Recognition of SirA by a helical minibinder

A binder for this site on SirA, a Bacillus protein that inhibits DNA replication during sporulation, faces a mixed chemical problem. The surface is largely helical, and its aromatic and aliphatic side chains lie close to charged and polar ones. A partner has to cover the oily groups without stranding the polar ones away from water.

Target sequence: MRIYQIHLIVDEFASHFFGRERVIFHLFKEFEESFGEFKQTLEKQIRFITKPIQKLKINHDLVHSLQNNQYFYKNDGVFYLDMNQQSFAQLEIQERSLVMTSWGNYEAETVFFEILRKMESTFLAIDRQRQRCAWLKPIKERKFV

Starting binder, 68 residues: DQEEVLEEMTKNELINLFLRLFYLLSGGEPSGEEEEYMEELREKAEKASPEQVRRLIREVWREFAEAS

In silico complex, binder last:
């Protein structure tokens, strides 16, 4: 099972950190690993560098993009792609982030990622298991580190 | 939004945000001169009012916008 937290980064901050995603990742990692007042401090720092999710717009554009996909269904506000037990992904829209859970091969999650990257240029996905992050919209010719 | 977050922060949280932004502006690798300067800024911010620290944060943030 793979879990992604997807944040919308403020444009000014994102432009500065293309290719430096590790610096941003460490802030999110520190937040996840922290407790108490320090966690509240880090939460506010994250809120400062991120934007709230436009829930109605995201919901509408996801439905529009997926309406003819035979594997798509929506239940209790959660979006699903179930590819016959070979690939599965679910996407939940929260106030300040999207949460994707997936398993099997990468086909289902890739469908969600391709839709999302066309909607906003500064979506940053945090991969909790692999301890890394990536912009959903690829940066021209930058190498992965 | 960002102004709402700044209004919610305690003075200590404002100082930590200010220094984090400066550290990030240096690319996470501040020079010895930059580290010395950051310590001077911390000392000054500890004596400043919360609104003065908010002003410093807005100034650092403008540098991110100009660097983009």
């Amino acid at each position: 099972m793979r879990i992604y937290q997807i944040h919308l980064i403020v444009d000014e901050f994102a432009s500065h950190f293309f290719g430096r995603e590790r610096v941003i990742f460490h802030l999110f990692k520190e937040f996840e690993e922290s407790f108490g007042e320090f966690k509240q401090t880090l939460e506010k720092q994250i809120r400062f560098i991120t934007k709230p999710i436009q829930k109605l717009k995201i919901n509408h554009d996801l439905v529009h993009s997926l309406q003819n996909n035979q594997y798509f269904y929506k239940n209790d506000g959660v979006f699903y792609l179930d590819m016959n037990q070979q690939s599965f992904a679910q996407l939940e829209i929260q106030e300040r982030s999207l949460v994707m859970t997936s398993w099997g091969n990468y086909e289902a999650e890739t469908v969600f990622f391709e839709i999302l990257r066309k909607m906003e240029s500064t979506f940053l996905a945090i991969d909790r298991q692999r301890q890394r992050c990536a912009w959903l919209k690829p940066i021209k010719e930058r190498k992965f580190v | 939004d960002q102004e709402e977050v700044l209004e919610e922060m305690t003075k200590n949280e404002l100082i930590n945000l200010f220094l984090r932004l400066f550290y990030l502006l240096s690319g996470g690798e501040p020079s010895g001169e930059e580290e010395e300067y950051m310590e001077e800024l911390r000392e000054k911010a500890e004596k400043a009012s919360p609104e003065q620290v908010r002003r410093l944060i807005r100034e650092v943030w403008r540098e991110f916008a100009e660097a983009s």

All structures and effects described here were computed, and none was measured by experiment. Each variant was made from the current lead, the best design up to that point, and compared with it.

In the starting model, the binder's first helix lay against target Lys44, Arg47 and Phe48. Its second helix ran from target Thr41 and Gln45 to Phe13, Phe17 and Val23, and its fourth met the stretch from target Val10 to Phe17, as well as Phe48.

The first variant combined Arg20→His with Leu21→Gln and was predicted to hurt binding severely. Binder Arg20 had formed a salt bridge with target Glu30, hydrogen-bonded to Gln45 and rested on Leu27, while binder Leu21 had grazed target Phe13 and Phe48. The variant could not be placed reliably. Histidine is shorter than arginine and mostly uncharged, and glutamine brings an amide near aromatic rings, so either edit may have contributed. Neither was kept.

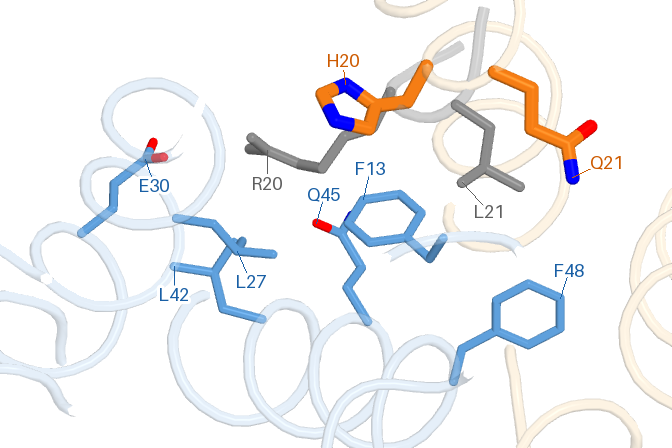
Arg20→His and Leu21→Gln laid onto the earlier pose near target Phe13, Glu30, Gln45 and Phe48, with old side chains gray, new ones orange and target residues blue. These views use one predicted model apiece and draw its polar contacts as dashes; only those that persist from model to model count as bonds in the text.

With Met9→Tyr and Leu24→Ile applied, predicted binding was greatly reduced, and both were dropped. Tyr9, in a binder loop, still lay against target Lys44 and added a hydrogen bond to its backbone, but binder Val5 lost its packing on Lys44 and Arg47, and binder Glu8 its backbone hydrogen bond to Lys44. Ile24 kept target Phe13 and Phe17 but no longer reached Val23. The ring may have displaced the first helix, although the two edits could not be separated.

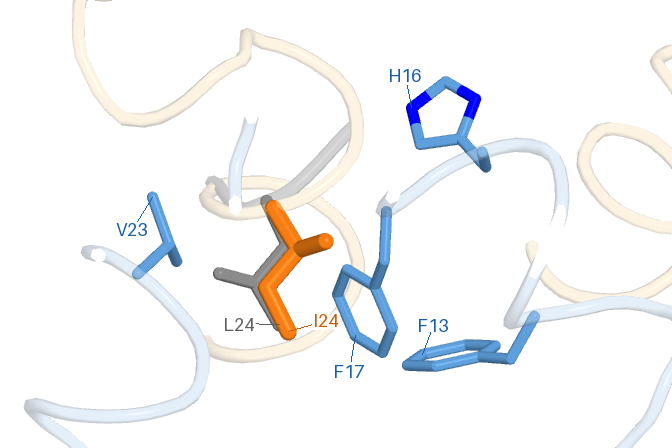
Leu24→Ile with target Phe13, His16, Phe17 and Val23.

Leu24→Gln alone was predicted to be strongly detrimental relative to the current lead and was discarded. Glutamine touched the same target residues as leucine: Phe13, Phe17 and Val23. The likely difference was chemical, since an amide gives up water on entering such a patch and these side chains offer no good hydrogen bonds in return.

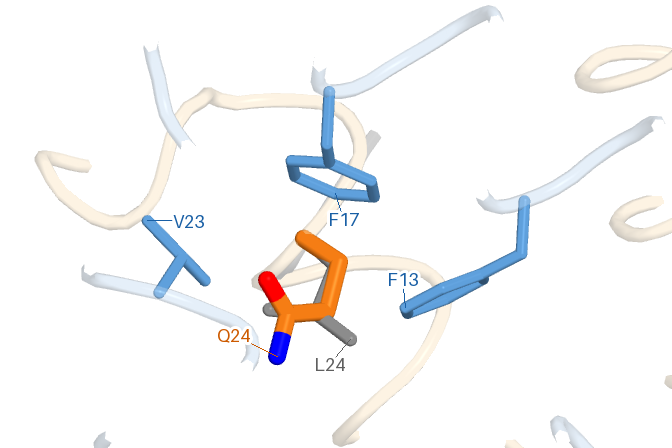
Leu24→Gln with target Phe13, Phe17 and Val23.

The variant carrying Glu8→Ala and Ser68→Asn had a looser modelled grip than before and was set aside. Ala8 kept the backbone hydrogen bond to target Lys44 but lost the salt bridge to Arg47. At the binder's C-terminus, Asn68 settled against target Glu12 and Ser15 and bonded to the Glu12 backbone, while binder Trp61 lost touch with Glu12. The missing partner for Arg47 was a plausible, though unisolated, cause.

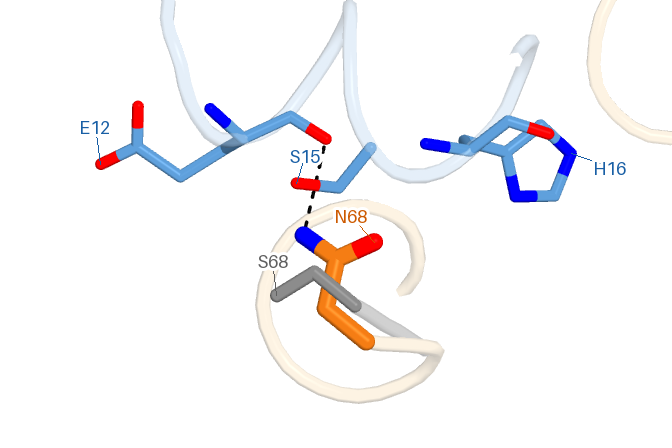
Ser68→Asn with target Glu12, Ser15 and His16.

Asn16→Ala with Leu24→Met appeared in the prediction to help binding, and this variant became the current lead. Binder position 16 only brushed target Thr41 and Gln45, before and after. Met24 retained target Phe13, Phe17 and Val23 and extended to Leu27. A flexible, unbranched, nonpolar chain may fit this patch more closely, though this pair alone could not assign the credit.

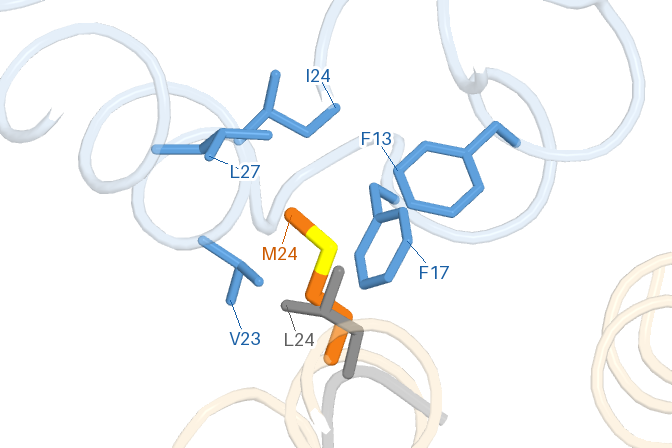
Leu24→Met with target Phe13, Phe17, Val23 and Leu27.

With Met9→Asn applied, binding was expected to fall sharply, and the edit was rejected. Methionine had lain against target Lys44, whereas the variant had no dependable bound arrangement. Lysine has a long hydrocarbon stem beneath its charge, which a short amide would presumably cover poorly.

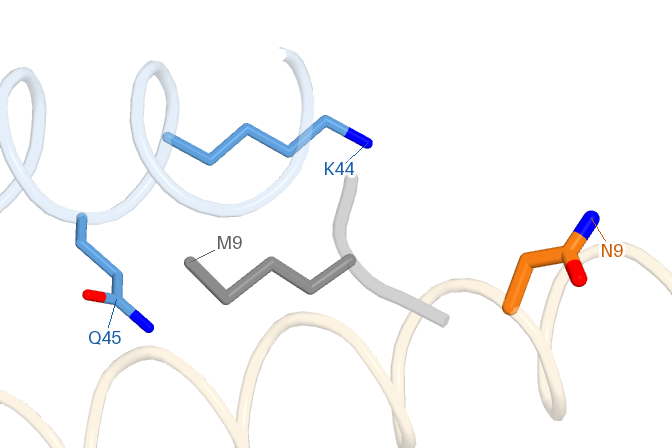
Met9→Asn laid onto the earlier pose beside target Lys44 and Gln45.

Phe64→Ile was predicted to be beneficial relative to the current lead and was carried forward. The binder's phenylalanine had touched target Phe13, His16 and Phe17. Isoleucine packed on His16 and gained a backbone hydrogen bond with it. Binder Leu25 also reached His16, while binder Leu21 left target Phe48. The smaller side chain may have let the helices seat differently around the histidine, outweighing the aromatic contacts given up.

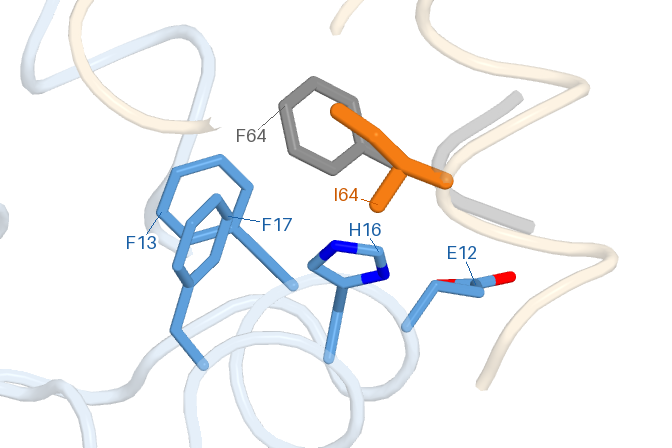
Phe64→Ile with target Glu12, Phe13, His16 and Phe17.

Met9→Ala together with Glu29→Arg gave a far looser predicted grip, and neither was retained. No trustworthy complex emerged. Binder Glu29, in a loop, had made no lasting contact with the target, so removing the methionine from target Lys44 was the more obvious suspect. An effect of the charge reversal could not be excluded.

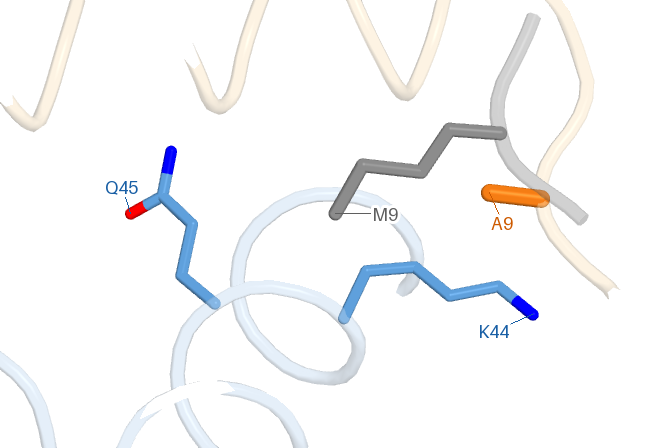
Met9→Ala with target Lys44 and Gln45.

Leu17→Phe with Trp61→His was computed to help binding, and the variant became the current lead. Binder Phe17 packed on target Gln45 and Phe48, as leucine had, but with a broader face. His61 gave up tryptophan's contact with target Val10, kept Phe13 and Phe48, and hydrogen-bonded to Glu12. Binder Gln2 also bonded to Glu12, and binder Val5 and Leu21 gained target Phe48 and Phe13, respectively. Binder Met24 lost target Leu27, and binder Ile57 lost Phe48. A small polar ring plausibly suits the boundary between a carboxylate and aromatic groups, but the gain belonged to the pair.

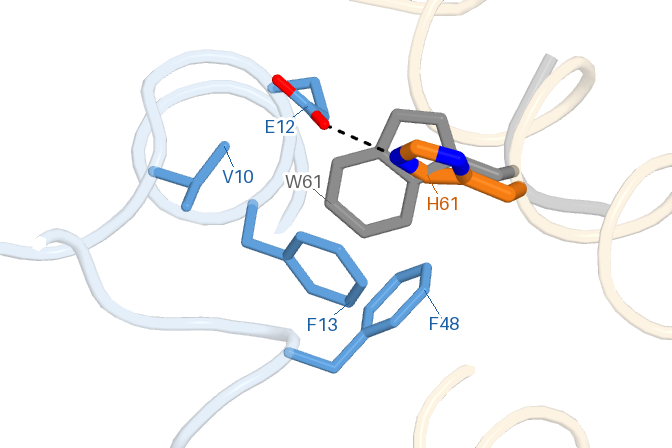
Trp61→His with target Val10, Glu12, Phe13 and Phe48.

With Glu8→Gln applied, predicted binding was maintained, and the current lead stayed in place. A hydrogen bond to target Arg47 replaced the salt bridge, and the backbone bond to Lys44 survived. A polar partner for the arginine therefore seemed sufficient, even without a charge.

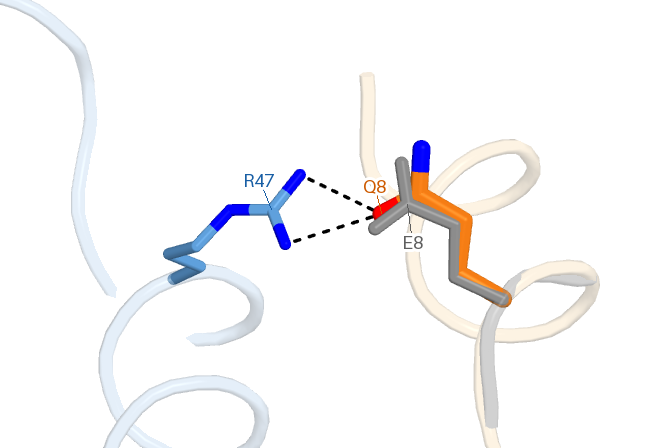
Glu8→Gln with target Arg47.

Glu8→Trp with Arg20→His was predicted to be highly detrimental relative to the current lead, and both were discarded. Trp8 only skimmed target Lys44 and Arg47, forfeiting both the backbone bond and the salt bridge. His20 still bonded to target Gln45 and packed on Leu27, but the salt bridge to Glu30 was gone. Binder Ile64 also lost its bond to target His16. The lost polar pairings probably mattered, in unknown proportions.

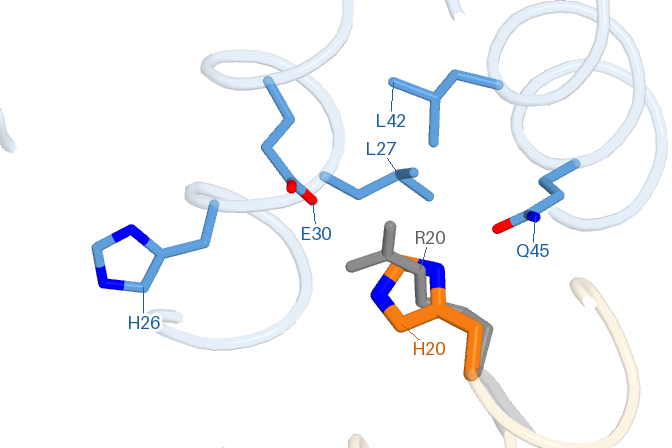
Arg20→His with target Leu27, Glu30 and Gln45.

The Asp1→Glu variant's modelled grip was no tighter or looser than before, and it was not adopted. Aspartate at the binder's N-terminus had no persistent partner, and the longer glutamate merely grazed target Pro52.

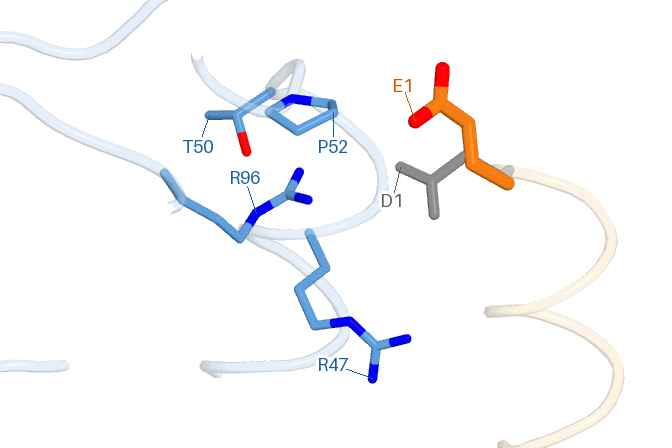
Asp1→Glu with target Arg47, Thr50, Pro52 and Arg96.

Asp1→Ser with Ala16→Asn seemed neutral in the prediction, leaving the current lead unchanged. Ser1 remained free of the target. The restored Asn16 packed on target Thr41 and hydrogen-bonded to Gln45, and binder Met9 gained contact with Gln45, all without evident benefit. This suggested that Met24 had supplied the earlier gain it shared with Ala16, although the background had since changed.

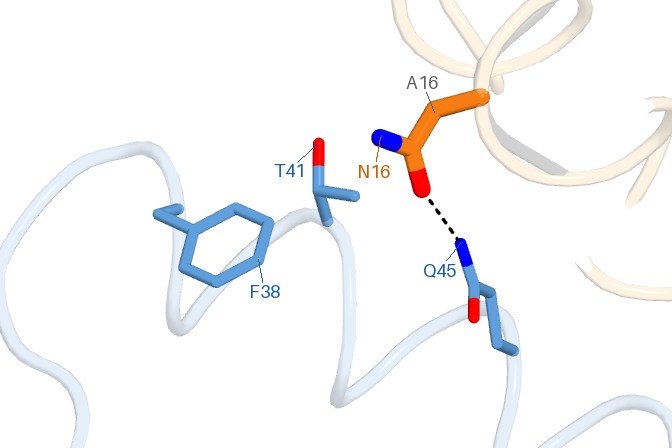
Ala16→Asn with target Phe38, Thr41 and Gln45.

With Gln2→Val and Gly28→Met applied, predicted binding was reduced, and the pair was dropped. Valine still packed on target Phe48 but could not reproduce glutamine's hydrogen bonds to Glu12 and the Phe48 backbone. Gly28, in a binder loop, had lightly touched target Val23, whereas methionine found no stable partner. New contacts elsewhere, including binder Arg20 on target Leu27 and binder Ile57 on Phe48, did not compensate. The lost bonds were a likely cause, though replacing glycine may also have strained the loop.

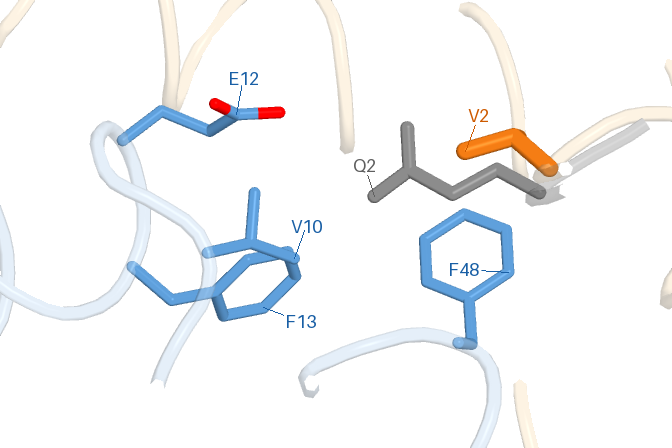
Gln2→Val with target Val10, Glu12, Phe13 and Phe48.

Asp1→Ser alone was predicted to be neutral relative to the current lead and was not kept. Neither side chain engaged the target consistently, so the charge here appeared dispensable.

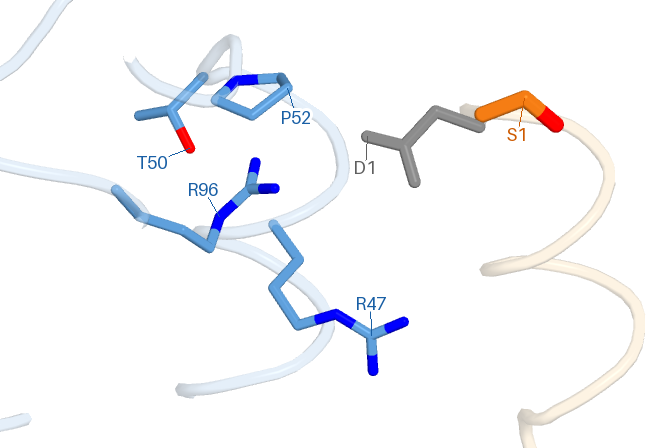
Asp1→Ser with target Arg47, Thr50, Pro52 and Arg96.

The variant with Glu13→Met and Ala65→Ser had a much looser predicted grip and was rejected. Binder Glu13 had packed on target Thr41 and Lys44 and formed a salt bridge with the lysine, while binder Ala65 had rested on target Glu12. The variant's position on the target was uncertain. Loss of the charge pair offered a reasonable explanation, but the serine was not tested separately.

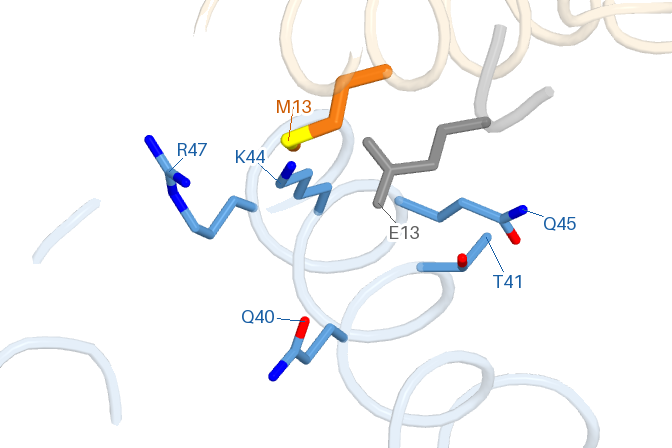
Glu13→Met laid onto the earlier pose near target Thr41, Lys44 and Gln45.

Met24→Tyr was computed to hurt binding and was not carried forward. Tyrosine kept target Phe17 and Val23 and made a backbone hydrogen bond with His16, but lost Phe13. Elsewhere, binder Gln2 lost its bond to target Glu12, binder Leu25 left His16, and binder Arg20 shifted its packing from Gln45 to Leu27. The rigid ring was probably too bulky to fit without moving its neighbors.

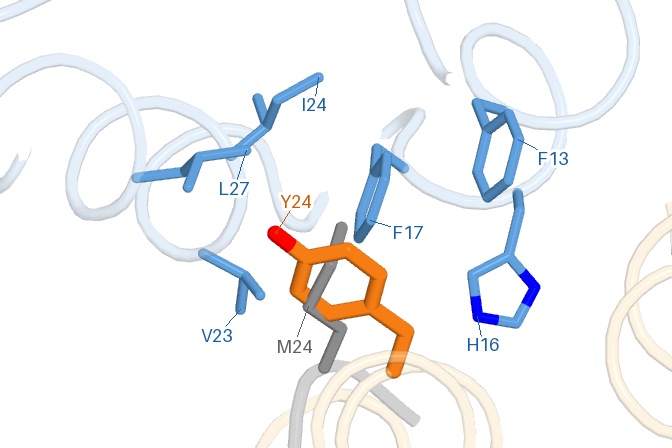
Met24→Tyr with target Phe13, His16, Phe17 and Val23.

With Ala16→Leu and Ser68→Asp applied, binding was expected to be maintained, and the current lead was retained. Leu16 packed on target Thr41, Asp68 exchanged serine's packing on target Ser15 for a hydrogen bond, and binder Glu13 gained a bond to Thr41. The added contacts did not account for the unchanged outcome, unless they were too exposed to count for much.

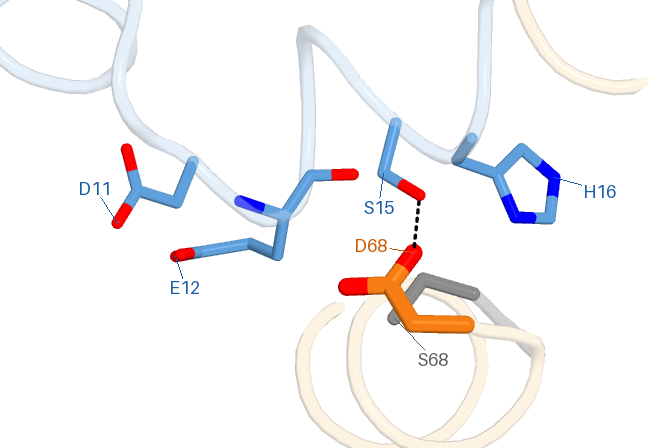
Ser68→Asp with target Asp11, Glu12, Ser15 and His16.

The best design overall carried Asn16→Ala, Leu17→Phe, Leu24→Met, Trp61→His and Phe64→Ile. It was predicted to bind far better than the starting design, with a confidently modelled interface.

Final sequence: DQEEVLEEMTKNELIAFFLRLFYMLSGGEPSGEEEEYMEELREKAEKASPEQVRRLIREVHREIAEAS

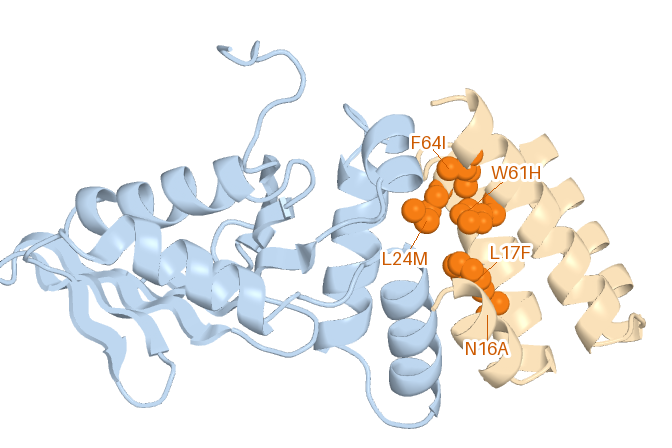
The final complex, with the target pale blue, the binder pale orange and side chains that differ from the start shown as orange spheres.

The predictions favor a binder that covers two hydrophobic areas with side chains of well-matched shape. Against target Phe13, Phe17 and Val23, they favor a flexible, nonpolar methionine at binder position 24 and disfavor an amide or a bulky tyrosine. Around target Phe48, they favor the packing of binder Val5, Leu6 and Phe17, the last supported only jointly with His61. Near target Glu12 and His16, they favor moderate size: a hydrogen-bonding histidine at binder position 61 and isoleucine over phenylalanine at 64.

Around these areas, the predictions favor keeping the target's polar groups partnered, although much of that evidence came from paired edits. Binder Gln2 served target Glu12 and the Phe48 backbone, binder Glu13 served Lys44, and binder Arg20 served Glu30 and Gln45. Either glutamate or glutamine at binder position 8 suited target Arg47. Binder Met9 is best left against target Lys44, since every variant that replaced it fared much worse in the models. Binder positions 1 and 16 appeared tolerant, as did aspartate at 68, but extra contacts there brought no predicted gain.